# Reading an Interface Residue by Residue: a Minibinder Against a MarR-Family Regulator

A tryptophan is the most distinctive residue at this site: a broad aromatic surface with a proline just before it and an aspartate just after. Around it lie a short stretch containing an arginine and a helix that offers small alanines alongside two glutamates. The target is a DNA-binding MarR-family transcriptional regulator from Actinomycetes, and the binder is a 67-residue minibinder built from helices. Every structure and every ranking below was computed; none was measured in a laboratory.

Target: MDDGESLSEAFWGVARRLRHLNRQTMAPWDVTPGMWRALNALVDNGPIRLGDLAEKLHIAPRSTTEVVDDLQQRGLVERHPDPADRRAILVGLTEAGHAAATAIQEARTAEAARFFGALSPSDRDDLSRILHGLARD

Starting binder: PPSPEIEKAARAFEEFVRLKRRAAKAKNPEDREEAIAEIRRFLERSDSPSVARYIRRMFRRFLRRNQ

Here is the predicted structure of the unmutated complex.
């Protein structure tokens, strides 16, 4: 097995660990990864039309509707007519939705800091440079 | 950045999550009941109606699952 194949295996091992940690981090809030992606997109972009949200999430409109329905039932988002076009529906965060998104983002940041905190600052800087370099190609 | 009101609500939400985790990890019935009592006192102090409603919903779901 050459060094390239060994590095690929190591990378995917780390990726699996991070995916697991992300799920554990969000579990106390009863928020799935899909719900989180929607909440986060609405922090930066809301209120926005449901179709625009589906495009930002890269998922089908029906799947977006289901996530938004669940979030609305939980009280984290709300729908209202677009004042500029009555046929369009805007989705935005409620006060609780903003608070949940803020708290979850902080928890995710803290978990990432703990995960990478096992590295020296020098190793973290090197890893960041290397990963960003690989992601550009 | 979030408004001061949103930051306050986020701190309340985090405190609820911390208390819920403590209740779930309690090793005996007495510690569990004390943790639950702390959550009830916390909810009485909450002054954000939408956040309080959401937290109460999560709390009822937690109690049902952890009886």

On the target, the tryptophan is W29, flanked by P28 and D30. The arginine is R74, and the alanine-rich helix runs through E95, A96, A99, A100, A103 and E106. The starting binder was not placed on this surface with any confidence, so its contacts cannot be described. It served as the first parent sequence.

## R to S at position 11

This mutant replaced a long, positively charged side chain on the binder's first helix with a short polar one. It was a poorer predicted binder than the parent sequence. Neither version had a trustworthy placement, so no contact explains the drop. The loss of a positive charge facing a target with acidic residues is a possible reason, but only that. R11 stayed.

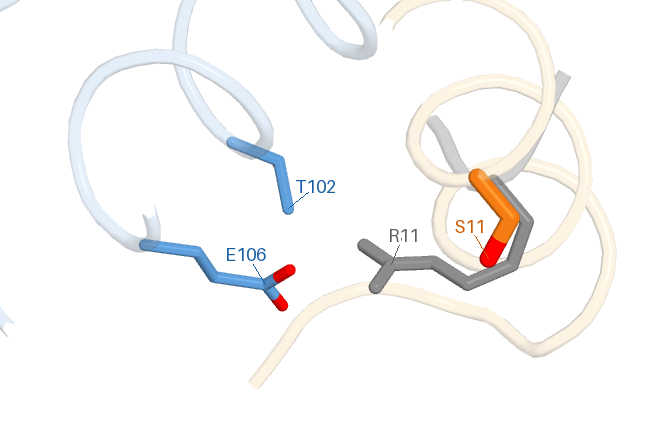
Binder position 11 with R to S, the old side chain in gray and the new one in orange, near target residues T102 and E106 in blue. These views use one predicted model apiece and draw its polar contacts as dashes; the description keeps to bonds found in a majority of the models.

## R to H at position 21

Further along the same helix, arginine gave way to histidine, which is smaller and usually less charged. The change was predicted to be harmless, scoring level with the parent sequence. With no reliable placement before or after, the contacts are silent on why. The parent sequence was kept, with R21 in it.

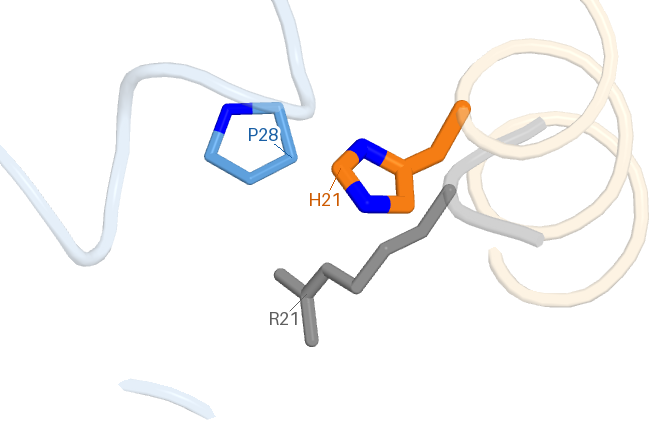
Binder position 21 with R to H, near target residue P28.

## A to F at position 10, V to L at position 51, M to Y at position 58

This mutant enlarged a first-helix alanine into an aromatic ring and altered two greasy positions on the third helix. Together the changes were predicted to be harmful, and the mutant scored below the parent sequence. The binder still had no dependable placement, so the blame cannot be assigned to any one of them. All three were dropped.

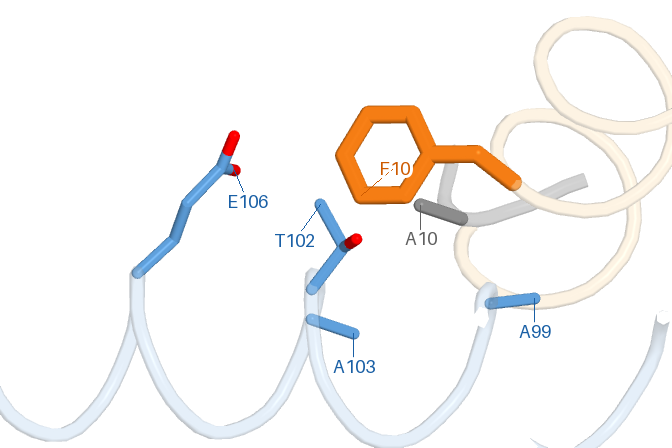
Binder position 10 with A to F, near target residues A99, T102, A103 and E106.

## A to Y at position 10, F to L at position 13, R to K at position 61

Here the first helix gained a tyrosine and exchanged phenylalanine for the slimmer leucine, while the third helix swapped one positive residue for another. The mutant scored far above the parent sequence, and the complex now had a confident predicted placement.

In it, the binder's Y10 lay against the target's T102 and A103 and hydrogen-bonded to E106. L13 nestled against W29, A99 and A100, and K61 formed a salt bridge with D30, although it also sat near the like-charged R74. A plausible reading is that greasy and charged partners were both matched, but the trio cannot be divided into separate contributions. All three changes were carried into the new parent sequence.

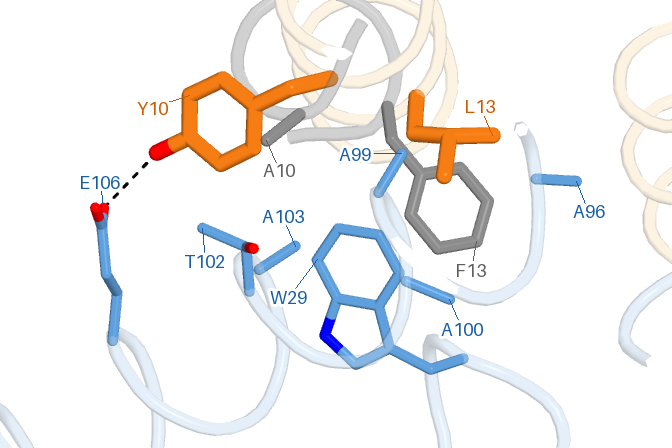
Binder positions 10 and 13 with A to Y and F to L, near target residues W29, A96, A99, A100, T102, A103 and E106.

## I to M at position 6, A to E at position 9, R to K at position 53

Two of these changes fell on the first helix and one on the third. The mutant was a far poorer predicted binder, and the confident placement disappeared. In the parent sequence, I6 rested on the target's H98, A9 made slight contact with E95 and A99, and R53 hydrogen-bonded to the backbone of Q72 while lying along R74 and G75. Putting a glutamate near the target's E95 probably invited charge repulsion, though the other two changes may have contributed. The parent sequence stood.

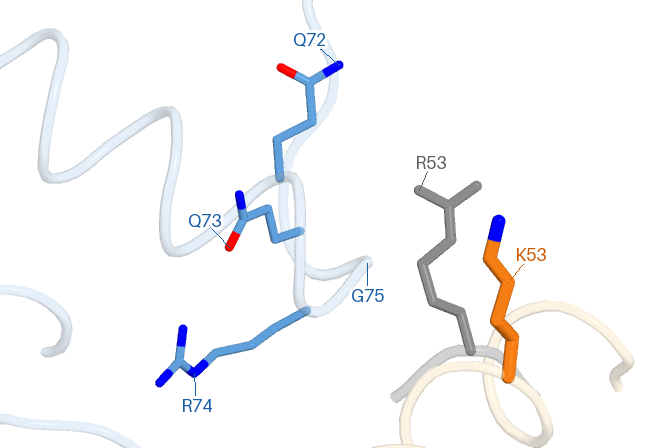
Binder position 53 with R to K, laid onto the parent's pose, near target residues Q72, Q73, R74 and G75.

## A to I at position 9, R to H at position 57, M to L at position 58

This mutant put a bulkier greasy residue on the first helix and changed two neighbors on the third. Its predicted affinity was far lower, yet the contacts looked respectable. I9 sat more fully on the target's E95 and A99, and H57 kept its contact with R74 while gaining a hydrogen bond to D30. L58 still touched W29 but lost the D30 contact that M58 had made. These contacts do not account for so large a fall, and the parent sequence was retained.

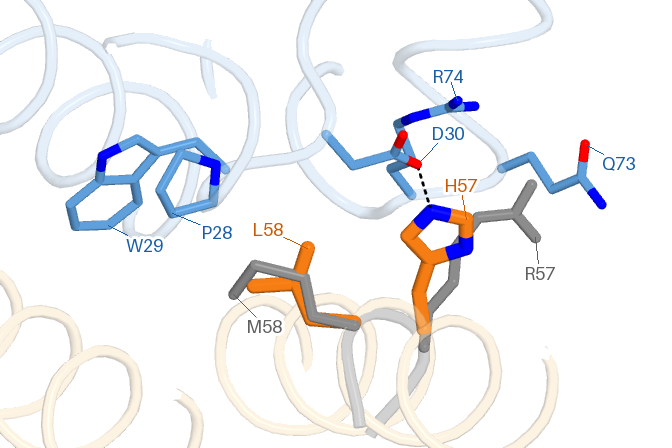
Binder positions 57 and 58 with R to H and M to L, near target residues P28, W29, D30, Q73 and R74.

## E to M at position 5, M to Q at position 58, K to P at position 61

One first-helix glutamate and two third-helix residues changed together. The result scored far below the parent sequence and had no reliable placement. Beforehand, E5 lay beside the target's E95 despite their matching charges, M58 covered W29 and D30, and K61 held its salt bridge with D30. Proline cannot supply that positive charge, which may be part of the loss, but the three effects are entangled. None was kept.

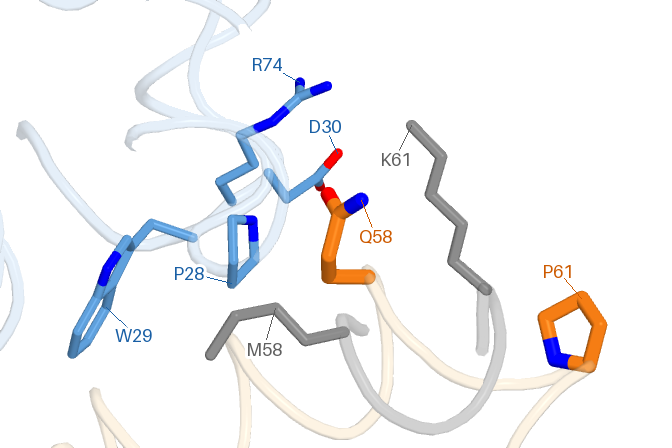
Binder positions 58 and 61 with M to Q and K to P, laid onto the parent's pose, near target residues P28, W29, D30 and R74.

## I to K at position 6, L to F at position 13, K to H at position 61

This mutant restored the original phenylalanine at position 13, placed a charge at position 6 and weakened one at position 61. The combination was predicted to be very harmful, and the placement was lost. I6 had been resting on the target's H98, L13 on W29, A99 and A100, and K61 had been paired with D30. Exchanging a greasy side chain for a charged one at position 6 is a likely contributor, not a proven one. The parent sequence remained in use.

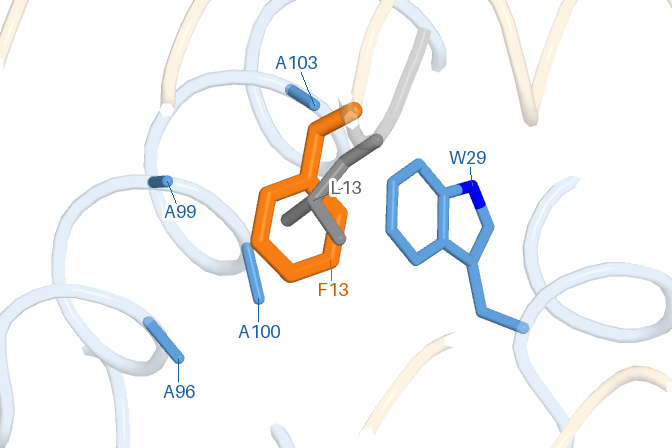
Binder position 13 with L to F, near target residues W29, A96, A99, A100 and A103.

## Y to F at position 10, S to A at position 50, R to M at position 53

Each of these changes removed polar character from the binder. The mutant was a much poorer predicted binder and no longer had a confident placement. The parent's Y10 had hydrogen-bonded to the target's E106, S50 to the backbone of A96, and R53 to the backbone of Q72. Phenylalanine, alanine and methionine have no side-chain group suited to replacing those bonds, which probably explains at least some of the loss. The changes were discarded.

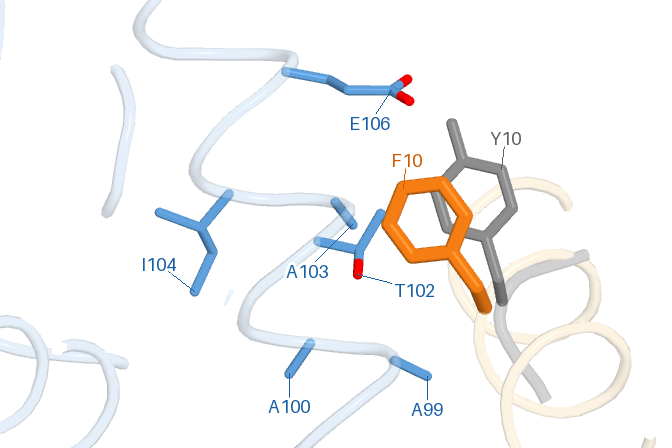
Binder position 10 with Y to F, laid onto the parent's pose, near target residues A99, A100, T102, A103, I104 and E106.

## Y to S at position 10, Y to E at position 54, R to Q at position 57

Two tyrosines and an arginine were replaced here. Predicted affinity was far lower, again without a trustworthy placement. Y54 had been a busy residue: it hydrogen-bonded to the backbone of the target's W29 and lay against R74, L76, A96 and A100. Glutamate could suit R74, but it lacks the aromatic surface that had covered the leucine and alanines. That may have mattered, alongside the loss of Y10. The parent sequence was unchanged.

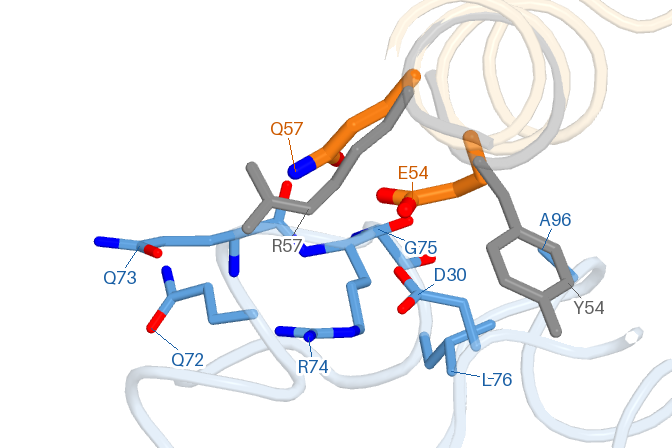
Binder positions 54 and 57 with Y to E and R to Q, laid onto the parent's pose, near target residues D30, Q72, Q73, R74, G75, L76 and A96.

## Y to R at position 54

This single change tested the third-helix tyrosine by itself. The mutant scored far below the parent sequence, and its placement dissolved. Because nothing else differed, the loss belongs to this substitution. Arginine brings a positive charge close to the target's R74 and gives up the aromatic ring, a reasonable explanation for the drop. Y54 stayed.

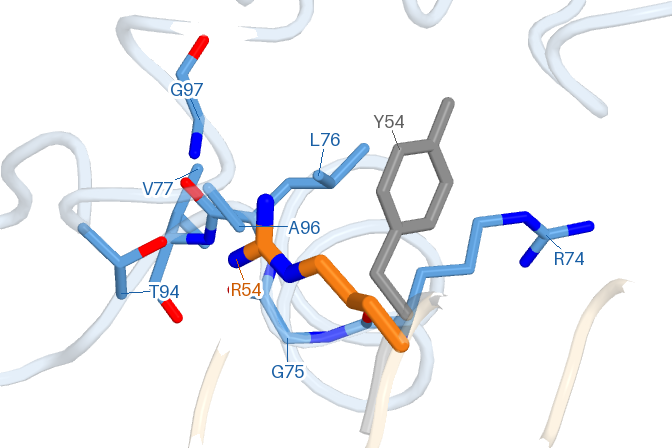
Binder position 54 with Y to R, laid onto the parent's pose, near target residues R74, G75, L76, V77, T94, A96 and G97.

## E to P at position 5, I to V at position 6, Y to F at position 54

Two modest first-helix changes accompanied the loss of one hydroxyl group on the third helix. The mutant was a poorer predicted binder, though it kept a confident placement. P5 had only faint contact with the target's E95, while V6 still rested on H98. F54 touched W29 and L76 but lost the hydrogen bond to W29's backbone and the contacts with R74, A96 and A100. The missing hydroxyl probably contributed, but the group was tested only as a whole. It was not adopted.

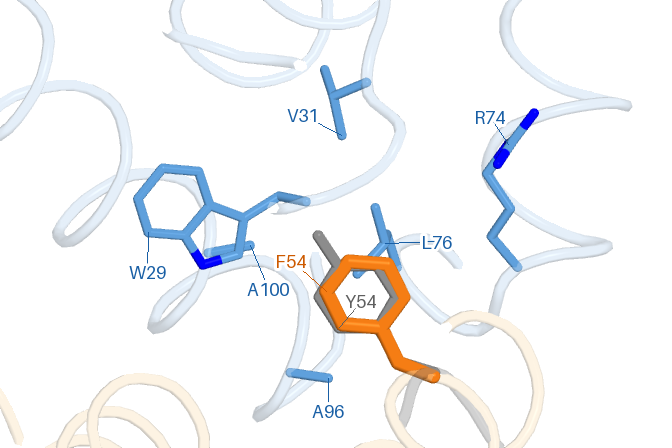
Binder position 54 with Y to F, near target residues W29, V31, R74, L76, A96 and A100.

## E to V at position 14, R to F at position 53, Y to E at position 54

The first helix lost a negative charge, and two adjacent third-helix residues were replaced. This mutant was predicted to be far worse, with no dependable placement. E14 had sat near the like-charged E106 of the target, so removing it might have been expected to help. Any such gain was hidden by the simultaneous loss of R53 and Y54, both of which had contacted R74. The parent sequence held.

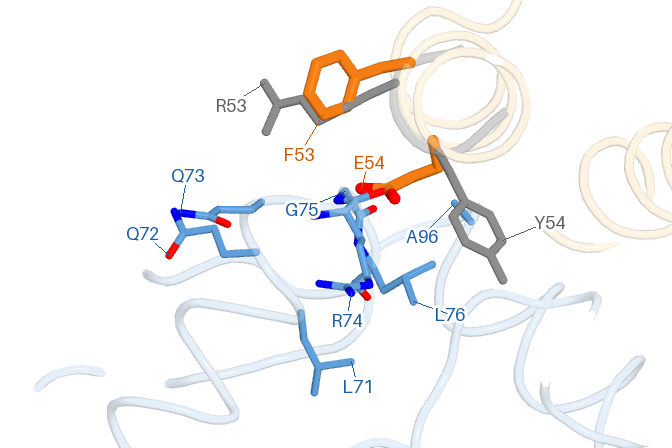
Binder positions 53 and 54 with R to F and Y to E, laid onto the parent's pose, near target residues L71, Q72, Q73, R74, G75, L76 and A96.

## E to V at position 5

Valine replaced glutamate beside the target's E95, removing a pairing of like charges. Even so, the change was predicted to be strongly harmful. V5 still touched E95, I6 gained contact with it, and R57 newly reached Q73. Nothing in these contacts explains the result, a reminder that a tidier local picture need not mean a better predicted binder. E5 was kept.

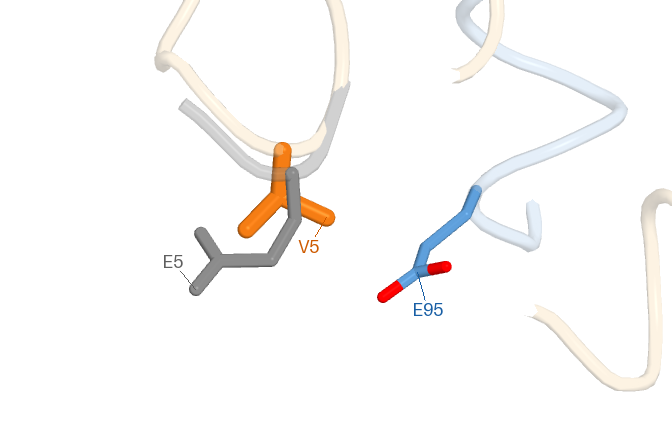
Binder position 5 with E to V, near target residue E95.

## Y to W at position 54

This change kept an aromatic side chain at position 54 but made it larger. Predicted affinity fell far below that of the parent sequence, and confidence in the placement went with it. Tryptophan's extra bulk may fit poorly where tyrosine had met the target's R74, L76, A96 and A100. The parent sequence kept its tyrosine.

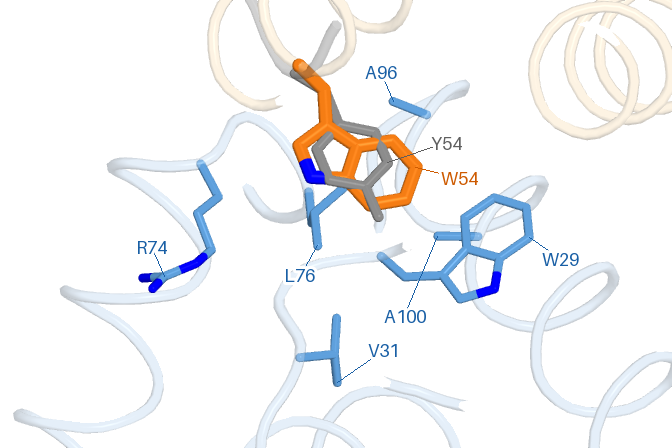
Binder position 54 with Y to W, near target residues W29, V31, R74, L76, A96 and A100.

## E to K at position 14

A single first-helix change reversed the charge facing the target's E106. The mutant was a better predicted binder than the parent sequence, by a clear margin. Where E14 had faced a like charge, K14 formed a salt bridge with E106 and also lay against W29. Turning a repulsive pairing into an attractive one is the likeliest reason. The change was carried forward.

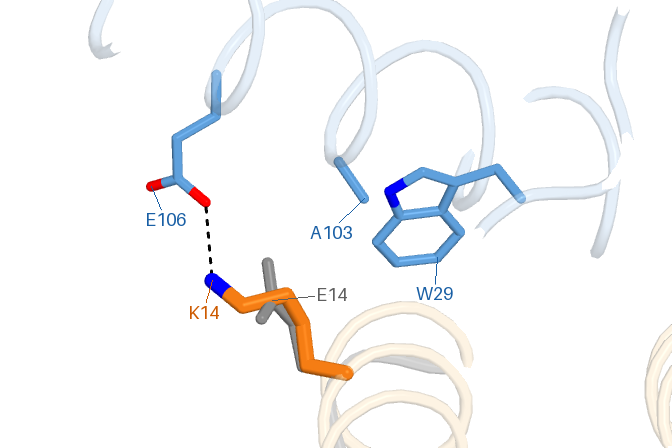
Binder position 14 with E to K, near target residues W29, A103 and E106.

## The final design

The last mutant was the best design overall, far above the starting binder in the predictions. It carries A to Y at position 10, F to L at 13, E to K at 14 and R to K at 61.

Final binder: PPSPEIEKAYRALKEFVRLKRRAAKAKNPEDREEAIAEIRRFLERSDSPSVARYIRRMFRKFLRRNQ

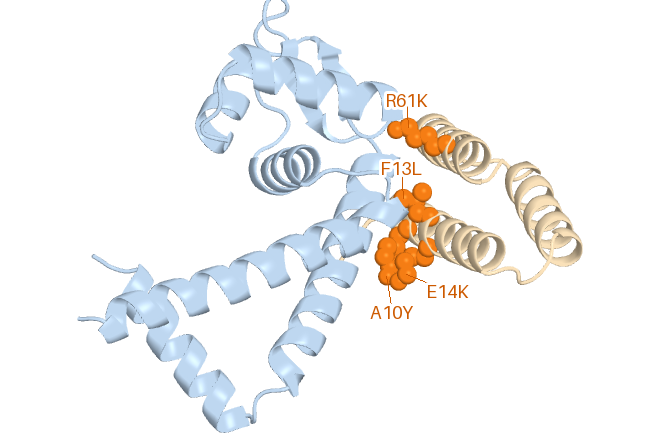
The whole final complex, with the target in pale blue, the binder in pale orange and the side chains that differ from the start as orange spheres.

## What this target wants from a binder

The predictions favor a first helix that meets W29 and the alanine-rich helix with a mixture of greasy and positive side chains. Leucine at position 13 suits W29, A99 and A100, and isoleucine at position 6 covers H98. Tyrosine at position 10 reaches E106, as does lysine at 14. Only the lysine was isolated as an improvement; the support for the others comes from combined changes.

On the third helix, position 54 has the firmest evidence. Tyrosine is favored there, and arginine and tryptophan each failed alone. R53 and S50 appear useful for hydrogen-bonding to the target's backbone, M58 for covering W29, and K61 for pairing with D30, though none of these was tested by itself.

The predictions advise against placing new negative charge near E95 or E106, with one caution: E5 sits beside E95, yet replacing it with valine alone was costly. That result remains unexplained, so E5 is best left in place.